# Mutating a nanobody against an actinomycete N-acetyltransferase

The target was an N-acetyltransferase from Actinomycetes.

Target sequence: MTSQGTEESGTSDVSVTNDEAGQQYTASLDGESVGTAAYERSGDSIVFTHTVVEPAAEGRGVGSALVRHALDEAREQQLTVVPKCQFVAAYIERHPEYQDLTN

Starting nanobody, numbered sequentially along the chain: QVQLQESGGGLVQAGGSLRLSCAASERTFSELILGWFRQAPGREREFLAQIGSRGIRTYYAESVKDRTTISRDNAKNTVYLEMNNLNADDTGIYFCAAAWDFESDSIDEIDYWGQGTQVTVSS

In silico complex, binder last:
């Protein structure tokens, strides 16, 4: 974990971490948890089961940040992605760079 | 999946008001972020407004925010756009849009589009 964060006056970005104990990726915005993408590991596969964005944080790219981060990590770990939740499935359909993960 | 159908287009006098509706045929409507875009001939589709799944957040393009209102009725699976003080530059095809998530104005993140409804502003 690096202590180097980028902080600009008057703006904030979505940050994503993997809560491995809870088996979910968690997004934070302005220091508050605003969304999660739950998963289950099965061998060399990661199964995304549920994605939730807090209603007050909708429209700010939280869900896209969650899924992009999770898919990038799945690629780095050479995992096959099983998108059982509609949110992740729709994201992959719009982003062809991730479509090879679902073989 | 989600099918979106706009209504309420047509000929409108300059200075008048526009009220569009967009109905969805799917129960997942209440889970989606909804928005409105428009496209004038020969121009790129432009963002107008969006509303979160529970109606808590709204966001408007700066060019229209002073005269535009988006709302939704989840019991009727319908999203609405009202725009006042119309002028000729408001002529175009108006599209309902839905997504599981998108930043405002981000056309590339839209999951579902309506067919579009023509709005023509006359003087």
């Amino acid at each position: 974990m690096t202590s180097q964060g980028t902080e600009e006056s008057g703006t904030s970005d979505v940050s994503v971490t993997n809560d491995e104990a809870g088996q979910q990726y968690t997004a934070s915005l302005d220091g508050e948890s605003v969304g999660t993408a739950a998963y289950e590991r099965s061998g060399d596969s990661i199964v995304f089961t549920h994605t939730v964005v807090e209603p007050a944080a909708e429209g700010r790219g939280v869900g896209s940040a969650l899924v992009r981060h999770a898919l990038d990590e799945a690629r780095e770990q050479q995992l096959t992605v099983v998108p059982k939740c509609q949110f992740v499935a729709a994201y992959i359909e719009r982003h062809p760079e991730y479509q090879d993960l679902t073989n | 999946q989600v099918q979106l159908q706009e209504s309420g287009g047509g000929l409108v006098q300059a200075g008048g008001s526009l009220r569009l509706s967009c109905a969805a045929s799917e129960r997942t409507f209440s889970e989606l972020i909804l928005g409105w875009f428009r496209q004038a001939p020969g121009r790129e589709r432009e963002f107008l407004a969006q509303i979160g799944s529970r109606g808590i957040r709204t966001y408007y393009a700066e060019s229209v925010k002073d005269r535009t209102t988006i709302s939704r009725d989840n019991a009727k699976n319908t999203v609405y756009l009202e725009m006042n003080n119309l002028n000729a530059d408001d002529t175009g095809i108006y599209f309902c849009a839905a997504a599981w998530d998108f930043e405002s104005d981000s056309i590339d993140e839209i999951d579902y589009w309506g067919q579009g409804t023509q709005v023509t502003v006359s003087s």

All structures and binding changes came from computational predictions for each variant, and none was measured.

## I33L and I56L

With I33L and I56L, the predicted interface was about as stable as before. In CDR1, L33 rested against target E58 as isoleucine had. In CDR2, I56 had grazed target P55 and A56, while L56 grazed only P55. Swapping these hydrophobic isomers changed little, and the starting design remained the running best.

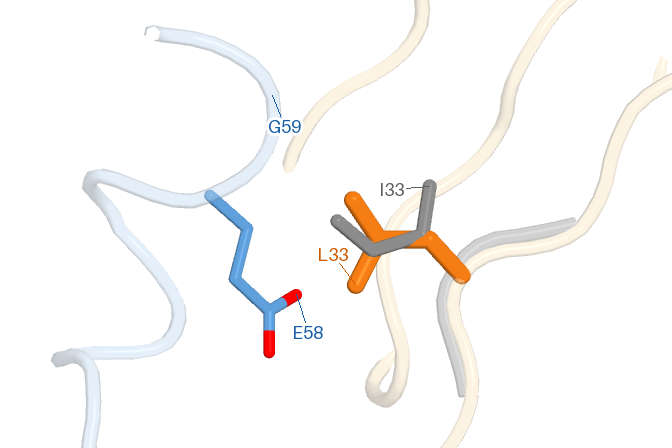
I33L beside target E58 and G59, with the old side chain gray, the new one orange and target residues blue. Only one of the repeated predictions is pictured each time, with dashes for its possible hydrogen bonds; a bond that most other predictions lack is treated as absent in the text.

## T28L and I56V

This mutant combined T28L and I56V, and it appeared to enhance predicted binding. In CDR1, L28 settled against target Q86, which threonine had only brushed. The shorter V56 likewise turned glancing contacts with target P55 and A56 into packing, although binder D101 stopped packing against target G63. Either closer fit might explain the gain, and both mutations were carried forward.

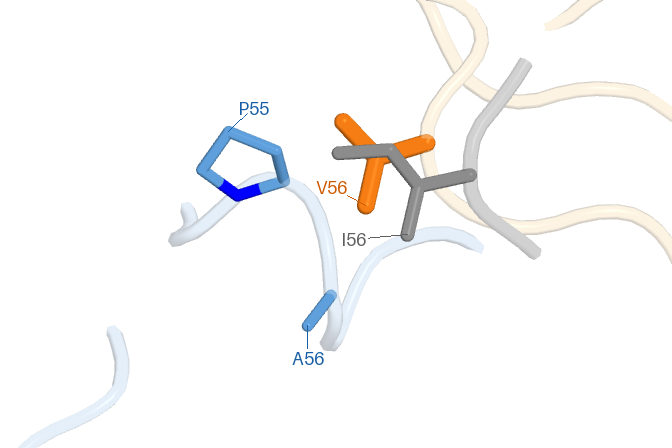
I56V beside target P55 and A56.

## Q50N and S104T

If Q50N and S104T were made, binding would be expected to suffer. Shortening Q50 in CDR2 removed its light contact with target E58 and G59, while T104 in CDR3 brushed target R60 and G61 as well as G59. The nanobody shifted, and its D101 traded hydrogen bonds with target S64 for bonding to the G59 backbone, approaching the like-charged target E58. That repulsion may have contributed. Neither mutation was kept.

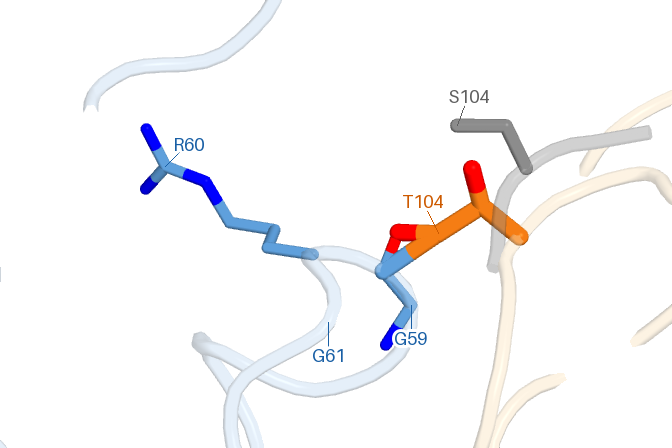
S104T beside target G59, R60 and G61.

## S53G and D101S

Introduced together, S53G and D101S were a large setback for predicted binding. S53 in CDR2 had hydrogen-bonded to target E58, and D101 in CDR3 to target S64. The mutations removed a hydroxyl and a carboxylate suited to those bonds, but the mutant could not be placed reliably on the target, and their separate effects were unknown.

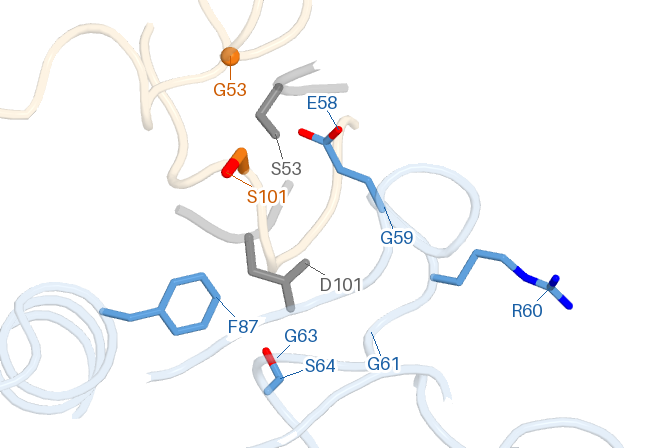
D101S and S53G with target E58 to G61, G63, S64 and F87.

## T58I

After T58I, the modelled interface was plausibly more stable. Neither residue at this CDR2 position kept contact with the target. However, neighboring R57 gained packing against target A56 and a hydrogen bond to the G59 backbone, while binder D101 reached the backbone of target V62. The benefit was presumably indirect, perhaps through loop shape, and T58I joined the running best.

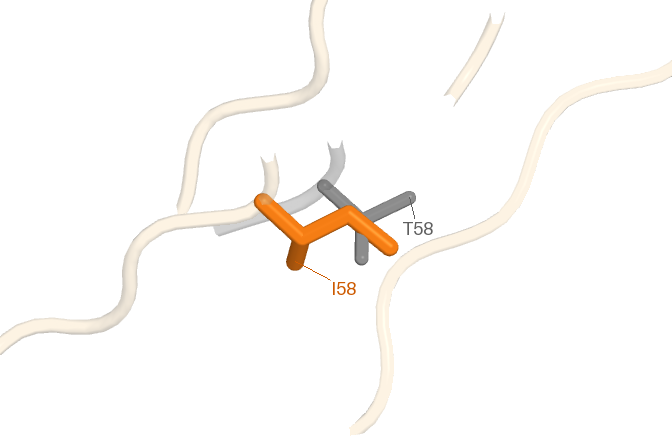
T58I, with no target residue near enough to draw.

## S104D and I107E

S104D and I107E, modelled together in CDR3, appeared to strengthen binding. Unlike serine, D104 formed a main-chain hydrogen bond with the backbone of target G59, whereas position 107 stayed out of steady contact. Binder Q50 and F102 also engaged G59, while binder E103 stopped packing against target R60. Because the bond at D104 did not use its side chain, the mutations may have helped by reseating the loop. Both were carried forward.

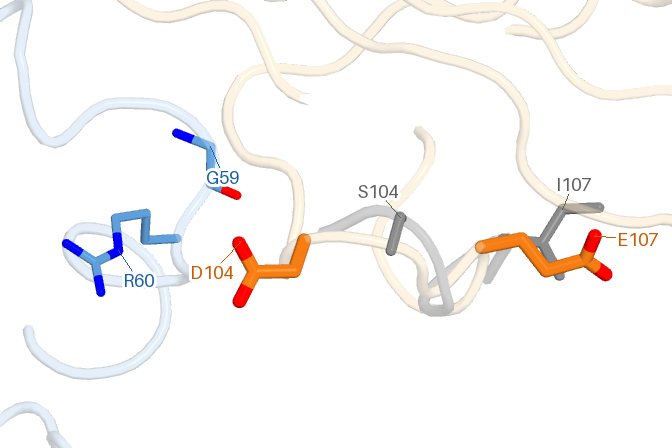
S104D and I107E with target G59 and R60.

## D101H and D104Y

Were D101H and D104Y made, binding would be expected to fall sharply. D101 had hydrogen-bonded to the backbone of target V62, G63 and S64, at the start of a helix, where exposed amide groups generally welcome a negative charge. D104 had bonded to target G59. Bulky rings might disturb either arrangement, but no dependable binding geometry emerged to show how.

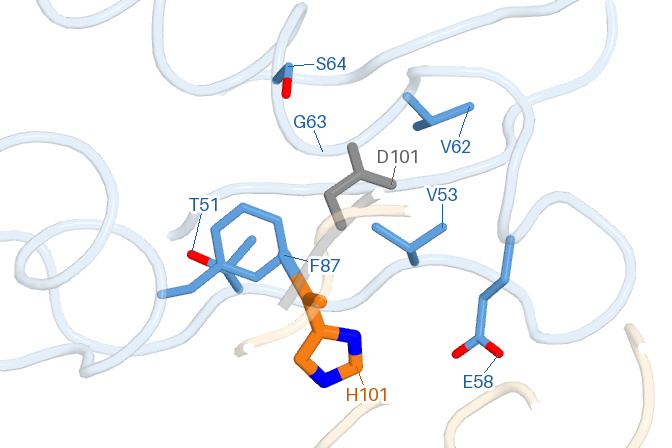
D101H among target residues including V62, G63, S64 and F87.

## V56Q and D101Q

In this nanobody, V56Q with D101Q was a major setback for predicted binding, leaving its placement uncertain. Glutamine put a longer, polar group where V56 had fitted against target P55 and A56. It also removed the charge that D101 had presented to the target helix, so either change could have been costly.

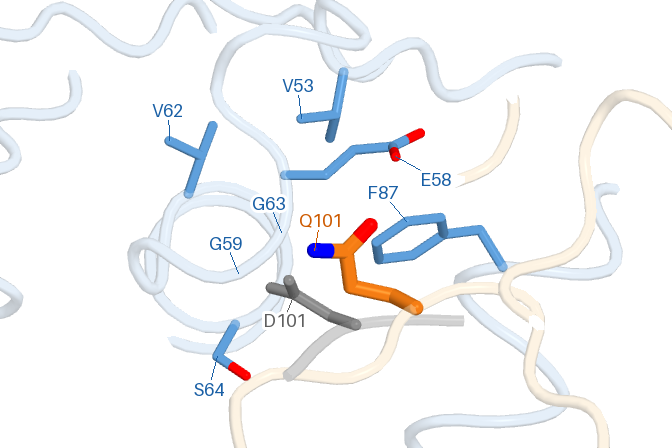
D101Q near target E58, G59, V62 to S64 and F87.

## F102Y

The interface after F102Y was predicted to be far less stable. In CDR3, F102 had lain against target G59 and made backbone hydrogen bonds with R60 and G61. Tyrosine adds only a hydroxyl, which suggested little tolerance for extra bulk or polarity here. With no trustworthy complex for the mutant, that remained an inference.

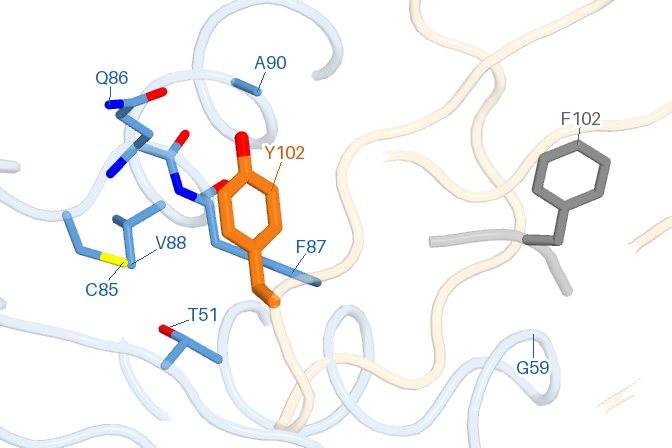
F102Y overlaid on the earlier design's pose, near target T51, G59 and C85 to V88.

## I33R and D111L

The model of I33R with D111L pointed to severely impaired binding and gave no reliable orientation. Arginine replaced the hydrophobic side chain that had rested on target E58, while leucine in CDR3 could not reproduce the salt bridge from D111 to target R94. Placing a positive charge near E58 evidently did not rescue the pair.

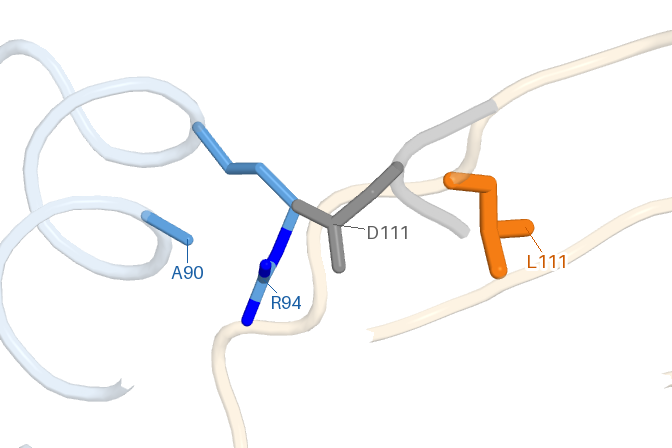
D111L overlaid on the earlier design's pose, beside target A90 and R94.

## R57K and E103K

If R57K and E103K were introduced, predicted binding would be badly compromised. K57 kept contact with target A56 but lost arginine's packing against R60 and its hydrogen bonds to the E58 and G59 backbone. In CDR3, K103 packed against target G61, which glutamate had only skimmed. Binder Q50 also let go of target G59, and D101 of target V62. Lysine preserved the charge at position 57, but apparently could not replace arginine's broad hydrogen-bonding group.

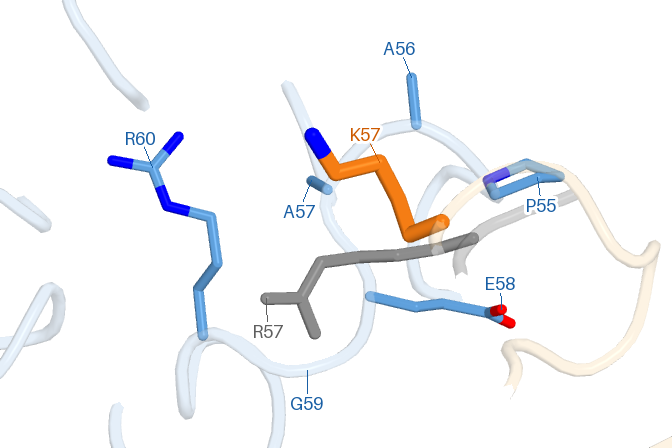
R57K beside target P55 to R60.

## V56Y

On its own, V56Y was a large setback for predicted binding. Valine had fitted against target P55 and A56, whereas tyrosine retained only P55. Binder R57 lost A56 too, and new packing between binder R54 and P55 did not compensate. The ring was probably too large to let CDR2 sit as before.

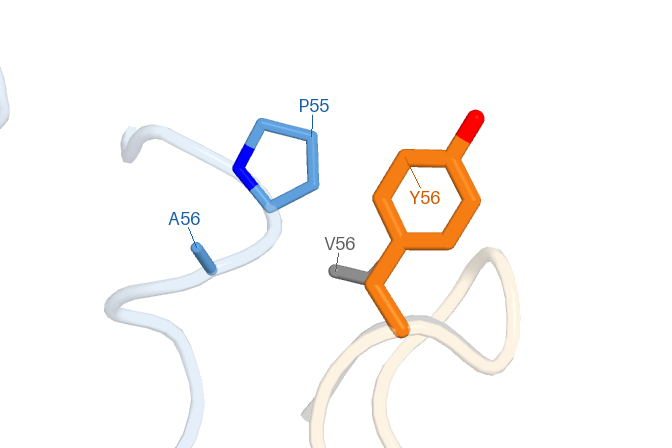
V56Y beside target P55 and A56.

## R57W and D111W

With R57W and D111W, the computed interface was much less stable, and no convincing docked arrangement was found. R57 had bonded to the backbone of target E58 and G59, and D111 had paired with target R94. Large, uncharged rings were presumably poor substitutes at one or both polar sites.

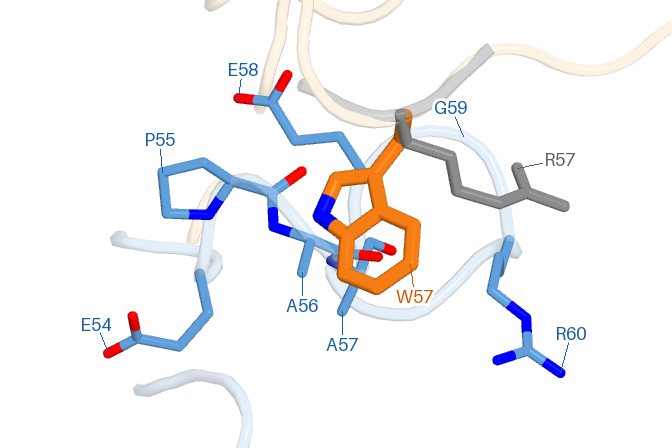
R57W overlaid on the earlier design's pose, beside target E54 to R60.

## R54Y and D101Q

Modelled as a pair, R54Y and D101Q appeared to weaken binding greatly, and the nanobody's position was unresolved. R54 in CDR2 had only grazed target P55 and E58, whereas D101 had bonded to the helix at target V62 to S64. Suspicion therefore fell on D101Q, although it was never tried alone.

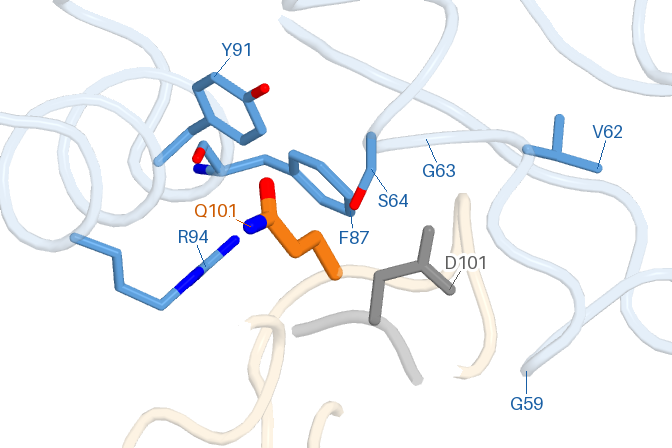
D101Q overlaid on the earlier design's pose, near target V62 to S64, F87 and Y91.

## R57K and E103D

Making R57K and E103D would be expected to compromise binding severely. K57 again held only target A56, and the links from binder Q50 to target G59 and from D101 to target V62 again disappeared. D103 merely brushed target T11 and G61. Similar losses with either charge at position 103 implicated the shared R57K, without isolating it.

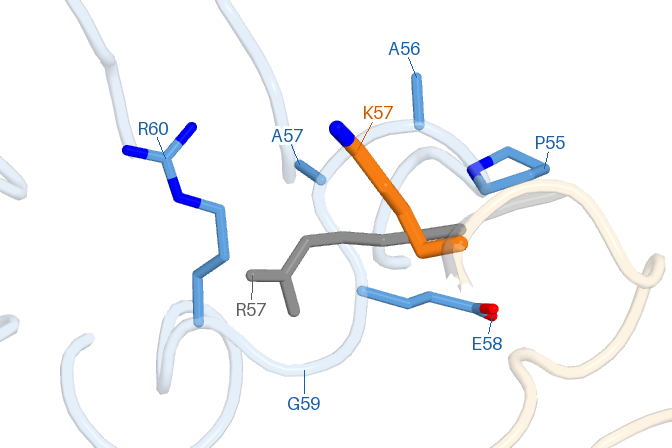
R57K with the target segment from P55 to R60.

## D101N

Introduced alone, D101N was a heavy blow to predicted binding. Asparagine packed against target G63, S64 and F87 but made none of aspartate's hydrogen bonds. Binder F102 also lost its packing against target G59, and E109 its backbone bond to target R94. Since asparagine and aspartate are similar in size, the carboxylate itself seemed to matter.

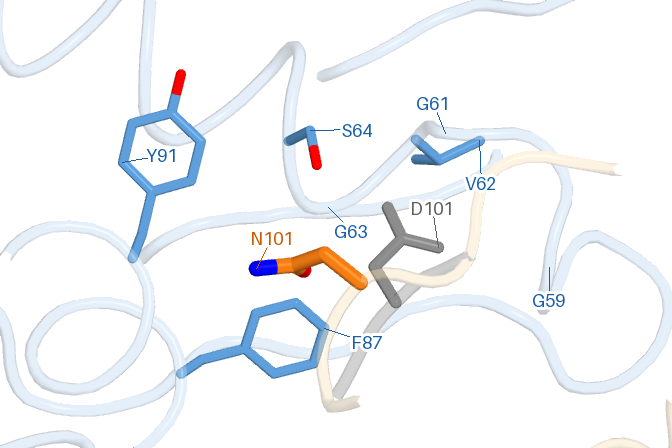
D101N among target residues including G61 to S64 and F87.

## I58P

The modelled interface after I58P was plausibly less stable. Binder position 58 still made no lasting target contact, but V56 lost its packing against target A56, and R57 its bond to target G59. Proline restricts the backbone and lacks an amide hydrogen, so it may have distorted CDR2.

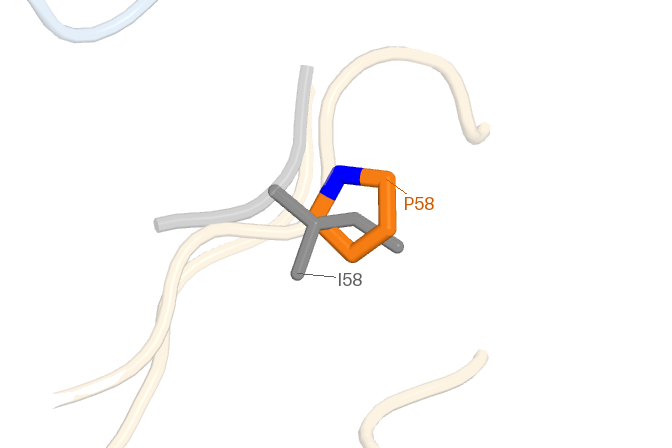
I58P, with no target residue close enough to show.

## S53Y

When modelled, S53Y appeared to impair binding greatly. Tyrosine kept the backbone hydrogen bond to target E58 but replaced serine's side-chain bond with packing. Binder R54 gained contacts, including a salt bridge to E58, while V56 lost target A56 and E109 lost its backbone bond to target R94. A small hydroxyl-bearing residue apparently fitted better.

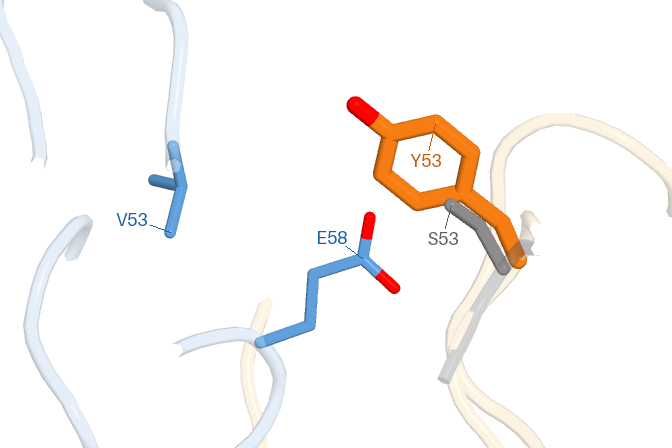
S53Y beside target V53 and E58.

## The best design overall

The best design emerged from the S104D and I107E mutant and also carried T28L, I56V and T58I. Its predicted binding was far better than that of the starting nanobody, and its interface was modelled with confidence.

Final sequence: QVQLQESGGGLVQAGGSLRLSCAASERLFSELILGWFRQAPGREREFLAQIGSRGVRIYYAESVKDRTTISRDNAKNTVYLEMNNLNADDTGIYFCAAAWDFEDDSEDEIDYWGQGTQVTVSS

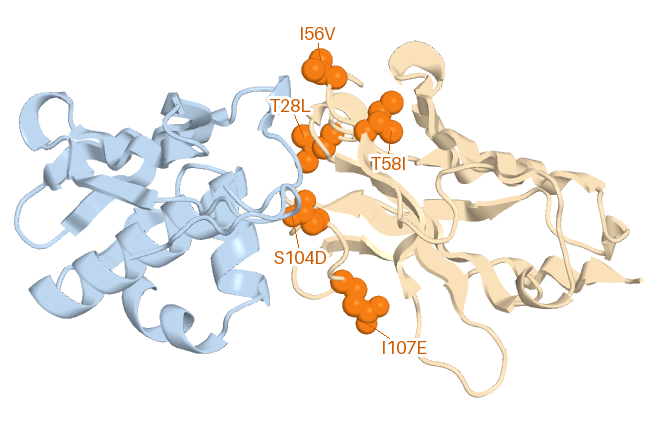
The whole final complex, with the target pale blue, the binder pale orange and side chains that differ from the start as orange spheres.

## What this target wants from a binder

The predictions favored hydrogen bonding along target E58 to S64, largely to its backbone. The clearest preferences were for aspartate at binder position 101, facing the start of the helix, phenylalanine at 102 and a small serine at 53. Arginine at 57, glutamine at 50 and aspartate at 104 also bonded to this stretch, although their support came only from paired mutations.

Around that core, the predictions favored a compact valine at binder position 56 against target P55 and A56, and isoleucine at 58, perhaps to shape CDR2. Binder I33 packed against target E58, W100 covered target Q86, F87 and A90, and the acidic E109 and D111 paired with target R94, but none of these was tested alone.

The models argued against tyrosine at binder positions 53, 56 and 102, proline at 58, and any loss of the carboxylate at 101. Even changes as conservative as D101N and F102Y carried large predicted costs.